# Tuning a minibinder against a bacterial thermonuclease homolog

The target is a bacterial homolog of micrococcal nuclease, also called thermonuclease, and the sequence used here may be one domain of a larger protein. The binding site spans a patch of beta strands, a neighboring helix and the loops around them.

Target sequence: MSATLLCLVIAIGDGDSLSVRCGDRRPKRVRVAAIDAPELRQAFGQRARQNLARLCFRQQARLYALGHDTYGRMLAHVRCGGQNVATAQVRAGLAWVYAPQAGKHPRLEALQAQARQARTGLWSQPRPTAPWDYRRRHKRH

The starting design, an 80-residue minibinder: MEEKLEKILDNLKEDREIIKEFLKFLREIRESLISSGDNSEKTKKLIKEVEKLIIEKEFSEDFNKEDIKRVRQILKKISQ

In the starting model, the binder's second helix lies against the target's strands, with binder I55 and E56 on target Y64 and binder F59 nearby. The loop after that helix carries binder E61, D62 and N64 toward a positively charged area that includes target R79, K104 and R107.

All structures here are computer models, and every effect on binding is predicted from them, not measured. Each step edits the best design so far, called the template, and is compared with it.

Step 1. E56I/F59H gives a large predicted loss of affinity. In the template, binder E56 rests on target Y64. Binder F59 lies against target T4, R62, L63, Y64, H77 and R79, and its backbone hydrogen-bonds to target N84. The variant cannot be placed reliably, so its contacts are unknown. A smaller, more polar histidine may suit this broad packing site poorly, but the two edits cannot be judged separately.

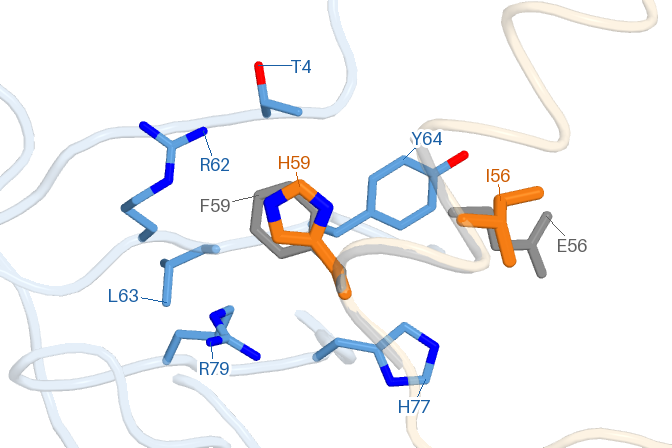
F59H and E56I, with the variant laid onto the template's pose near target T4, R62, L63, Y64, H77 and R79; old side chains are gray, new ones orange and target residues blue. The close-ups each come from a single predicted structure, whose polar contacts are dashed; the discussion ignores those that don't recur across predictions.

Step 2. With N64S, the modelled interaction gets weaker. Binder N64, in the loop, hydrogen-bonds to the backbone of target K104 and sits against K104 and P106. Serine can also form hydrogen bonds, but it is shorter and may not reach. That remains an inference, since the variant has no dependable pose.

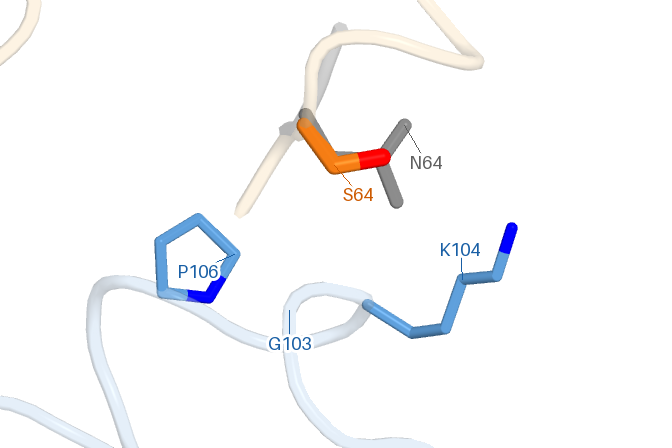
N64S beside target G103, K104 and P106.

Step 3. D15E/N64R is expected to reduce affinity sharply. Binder D15, in the first helix, only grazes target R107, whereas N64 has its hydrogen bond to the target backbone to lose. Arginine would also bring a long, positive side chain near target K104. The previous step makes position 64 the likelier cause, but no trustworthy complex emerges and D15E may contribute.

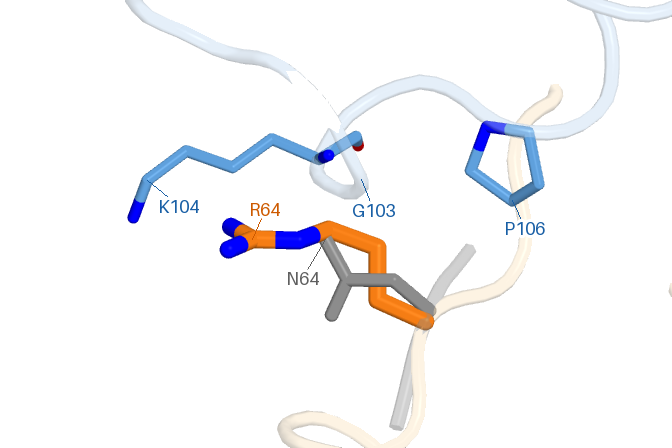
N64R, with the variant overlaid on the template's pose, near target G103, K104 and P106.

Step 4. Predicted affinity falls steeply with D62V. Binder D62 nestles against target H105, P106 and R107 and hydrogen-bonds to the backbone of R107 and L108. Backbone NH groups in the first turn of a helix lack their usual partners, and aspartate is well suited to capping them. Valine's side chain cannot accept hydrogen bonds, which probably explains why the model finds no convincing fit.

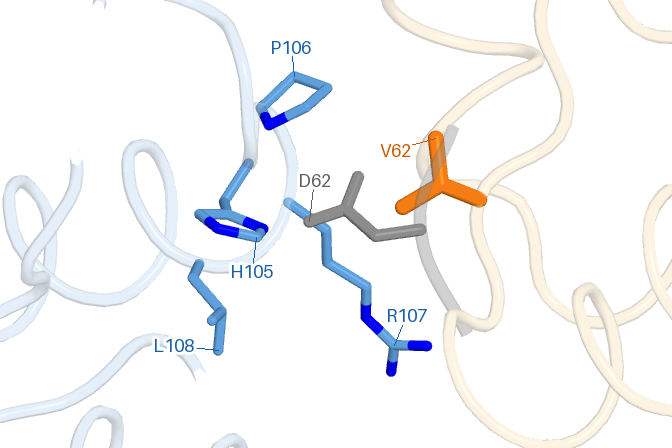
D62V next to target H105, P106, R107 and L108.

Step 5. D15L is predicted to be beneficial. Where the aspartate only brushed target R107, leucine packs against both P106 and R107, whose ring and long stem offer nonpolar surface. Contacts also appear toward the start of the binder's first helix: L5 meets target Q117, and I8 meets target A113 and Q114. Leucine may help the two helices settle together. D15L joins the template.

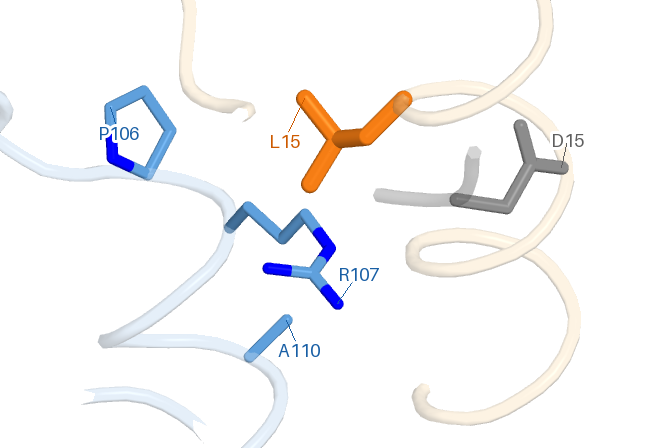
D15L, with the old binder laid onto the new pose, near target P106, R107 and A110.

Step 6. I8M/E61A brings a predicted loss. Binder E61 forms salt bridges with target R79 and R107 and a hydrogen bond with N84, while alanine hardly reaches R107. Backbone hydrogen bonds from binder F59 to target R79 and from binder S60 to target N84 also disappear. Binder M8 keeps target A113 and trades Q114 for Q117, and binder I19 picks up target R107. The missing salt bridges are the most plausible cause, though the pair of edits does not isolate them.

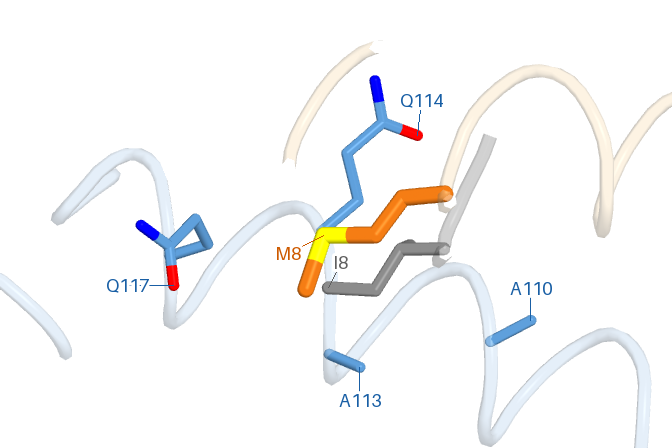
I8M beside target A110, A113, Q114 and Q117.

Step 7. E61S makes the modelled interaction much weaker. Here the glutamate is replaced on its own, and the binder no longer takes up a well-defined position. Short, uncharged serine presumably cannot link target R79 and R107. The contacts do not explain why it fares worse than the alanine variant that also carried I8M.

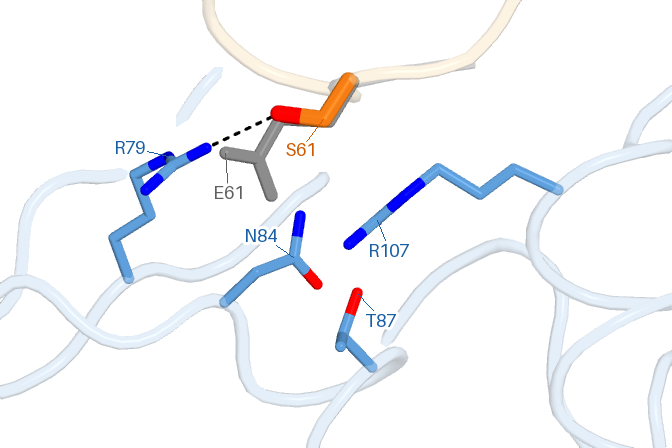
E61S among target R79, N84, T87 and R107.

Step 8. E58W/E61D is predicted to be strongly deleterious. Binder E58, in the second helix, makes only glancing contact with target R79, and tryptophan adds considerable bulk there. Aspartate at 61 keeps the negative charge but is one carbon shorter, perhaps too short to span the target's arginines. With no reliable pose to inspect, either crowding or lost reach could be responsible.

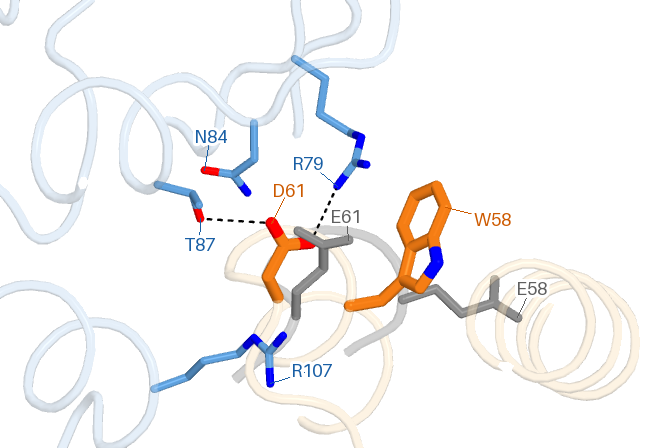
E61D and E58W near target R79, N84, T87 and R107.

Step 9. F59M yields a large predicted gain. Like phenylalanine, methionine lies against target T4, R62, L63, Y64 and R79, and it also reaches H77, which F59 touched in the starting design but not in the current template. The backbone hydrogen bond to target N84 stays, the one to R79 goes, and binder E61 now packs against N84. A flexible side chain may follow this surface better than a rigid ring, although such modest contact changes do not account for the size of the effect. F59M is carried forward alongside D15L.

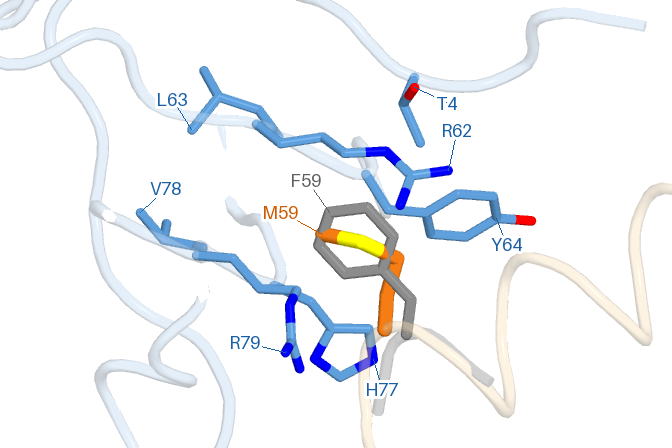
F59M against target T4, R62, L63, Y64, H77, V78 and R79.

Step 10. L15D restores the starting residue, and predicted affinity falls a long way. Leucine's packing on target P106 and R107 vanishes, and aspartate finds no lasting partner. Binder K4 and L5 lose target Q117, and binder I8 loses A113. A new hydrogen bond from binder E61 to target T87 evidently does not compensate. Despite the arginine nearby, position 15 seems better served by nonpolar packing than by negative charge.

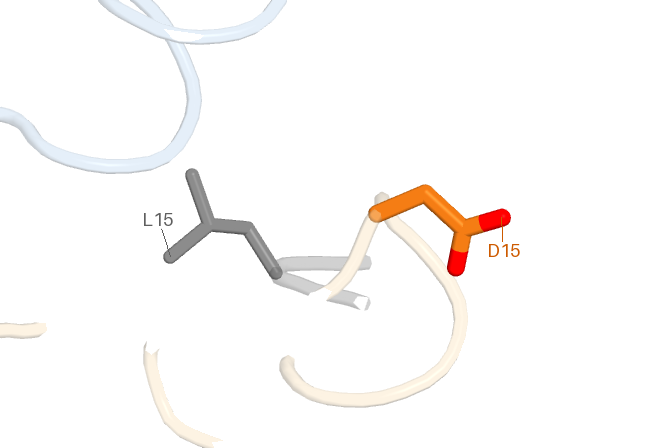
L15D, with the old binder laid onto the new pose and no target residue close enough to draw.

Step 11. I8L/E61R is expected to reduce affinity greatly. In the template, binder I8 touches target A113, Q114 and Q117, and leucine is a fairly conservative substitute. E61R, however, puts a positive charge where glutamate paired with target R79 and R107. Repulsion is the natural reading, but the edits come together and the variant's placement is too uncertain to confirm it.

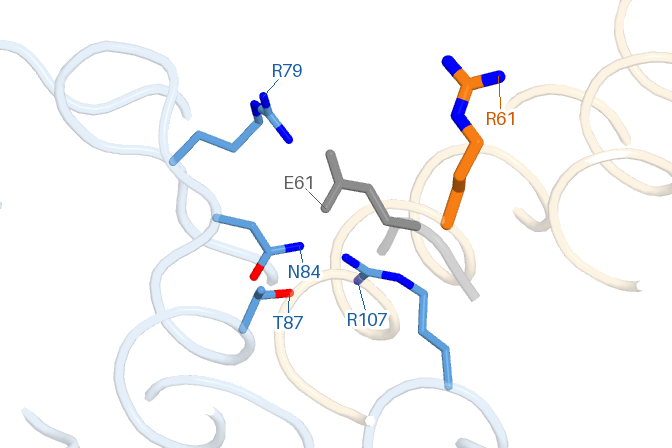
E61R, with the variant overlaid on the template's pose, among target R79, N84, T87 and R107.

Step 12. With R16E/I18T, the modelled interaction gets stronger. Both edits sit in the binder's first helix. R16 has no stable target contact in the template, and in the starting design it lay close to the like charge of target R107. Glutamate now forms a salt bridge with that arginine, and binder L9 gains contact with target Q114. Position 18 makes no consistent contact before or after, so the charge reversal is the likelier explanation, though it is not tested alone. Both edits enter the template.

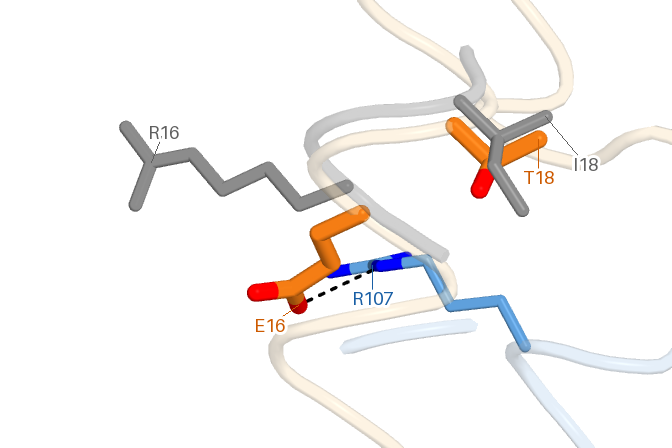
R16E and I18T, shown with target R107.

Step 13. I8S/K52I is predicted to be roughly neutral. Serine gives up the packing of binder I8 on target A113, Q114 and Q117, while binder L5 and L9 lose Q117 and Q114, respectively. Position 52, in the second helix, only skims target Y64 as either lysine or isoleucine. These contacts near the binder's N-terminus may therefore be worth little, unless K52I offsets their loss in some unseen way. The template stays as it is.

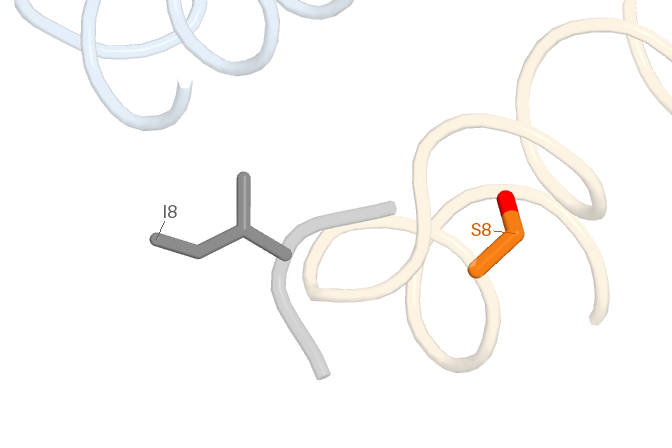
I8S, with the old binder laid onto the new pose and no target residue near enough to show.

Step 14. L15D, now in a template containing E16, gives a predicted loss. Binder L15 rests on target P106, whereas aspartate holds no steady contact. Binder K4 and L5 again part from target Q117, and I8 from A113. Since the previous step shed similar N-terminal contacts at little cost, the packing at position 15 itself may matter more.

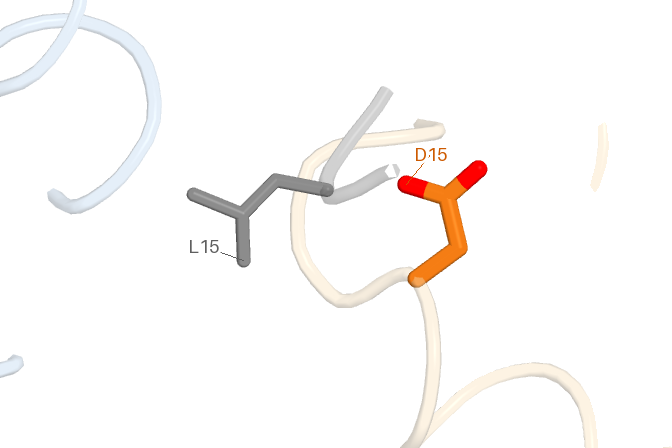
L15D, with the old binder overlaid on the new pose and no target residue within drawing range.

Step 15. L15D/I19V is predicted to be deleterious. In the template, binder L15 sits on target P106 and binder I19 on target R107, but aspartate and the shorter valine each merely graze R107. The same N-terminal contacts drop away as in step 14. Binder E14 reaches target P106 and the backbone of binder E61 hydrogen-bonds to R107, without making up the difference. L15D alone gives a comparable outcome, so the effect of I19V is unclear.

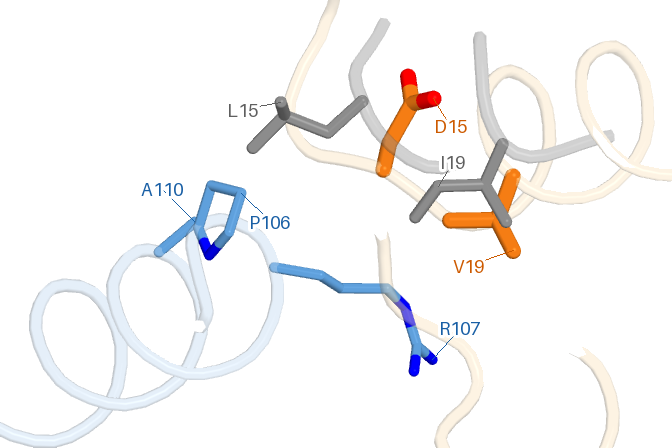
L15D and I19V near target P106, R107 and A110.

Step 16. L12M/D62S leaves the modelled interaction far weaker. Binder L12 packs against target A110 and L111, and methionine fails to maintain that contact. Serine at 62 stays only loosely in touch with target H105, P106 and R107, and the hydrogen bonds to the backbone of R107 and L108 are gone. Binder K4, L5 and I8 lose contacts too, although the backbone of E61 gains a hydrogen bond to target R107. Losing the helix cap would agree with step 4, but either edit could contribute.

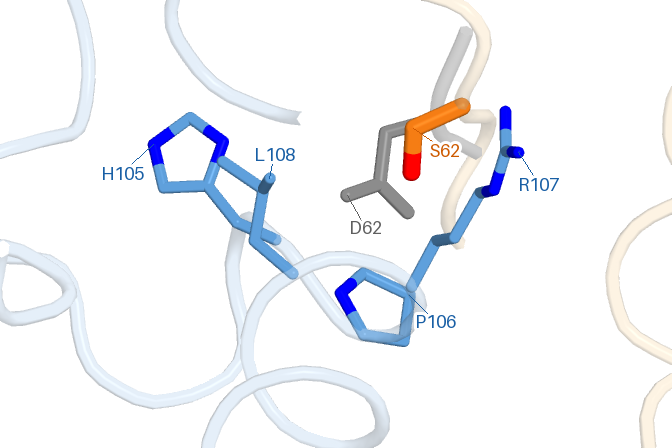
D62S beside target H105, P106, R107 and L108.

The best design overall is the one from step 12. It carries D15L/R16E/I18T/F59M and shows a large predicted gain over the start, with a confidently modelled interface.

Final sequence: MEEKLEKILDNLKELEETIKEFLKFLREIRESLISSGDNSEKTKKLIKEVEKLIIEKEMSEDFNKEDIKRVRQILKKISQ

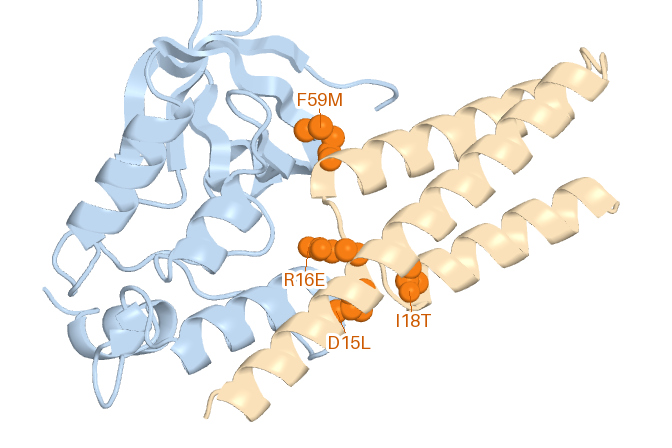
The whole final complex, with the target pale blue, the binder pale orange and the side chains that differ from the start as orange spheres.

The predictions favor a binder that combines precise polar contacts in its loop with nonpolar packing on either side. In the loop, they favor glutamate at 61 to bridge target R79 and R107, aspartate at 62 to cap the target helix at R107 and L108, and asparagine at 64 to reach the backbone of target K104. Every variant that alters one of these residues has lower predicted affinity, so shortening them or removing or reversing their charge looks risky.

On the target's strands, methionine at binder position 59 is preferred to phenylalanine, with binder I55, E56 and S60 making the neighboring contacts. Along the target's helix, the models favor leucine over aspartate at 15, against P106. Less directly, they support leucine at 12, against target A110 and L111, and glutamate at 16, facing R107. Position 8 appears more forgiving. The predictions argue against placing positive charge near target R79 or R107, and against assuming that any acid near those arginines will help: it seems to need both the position and the length to reach them.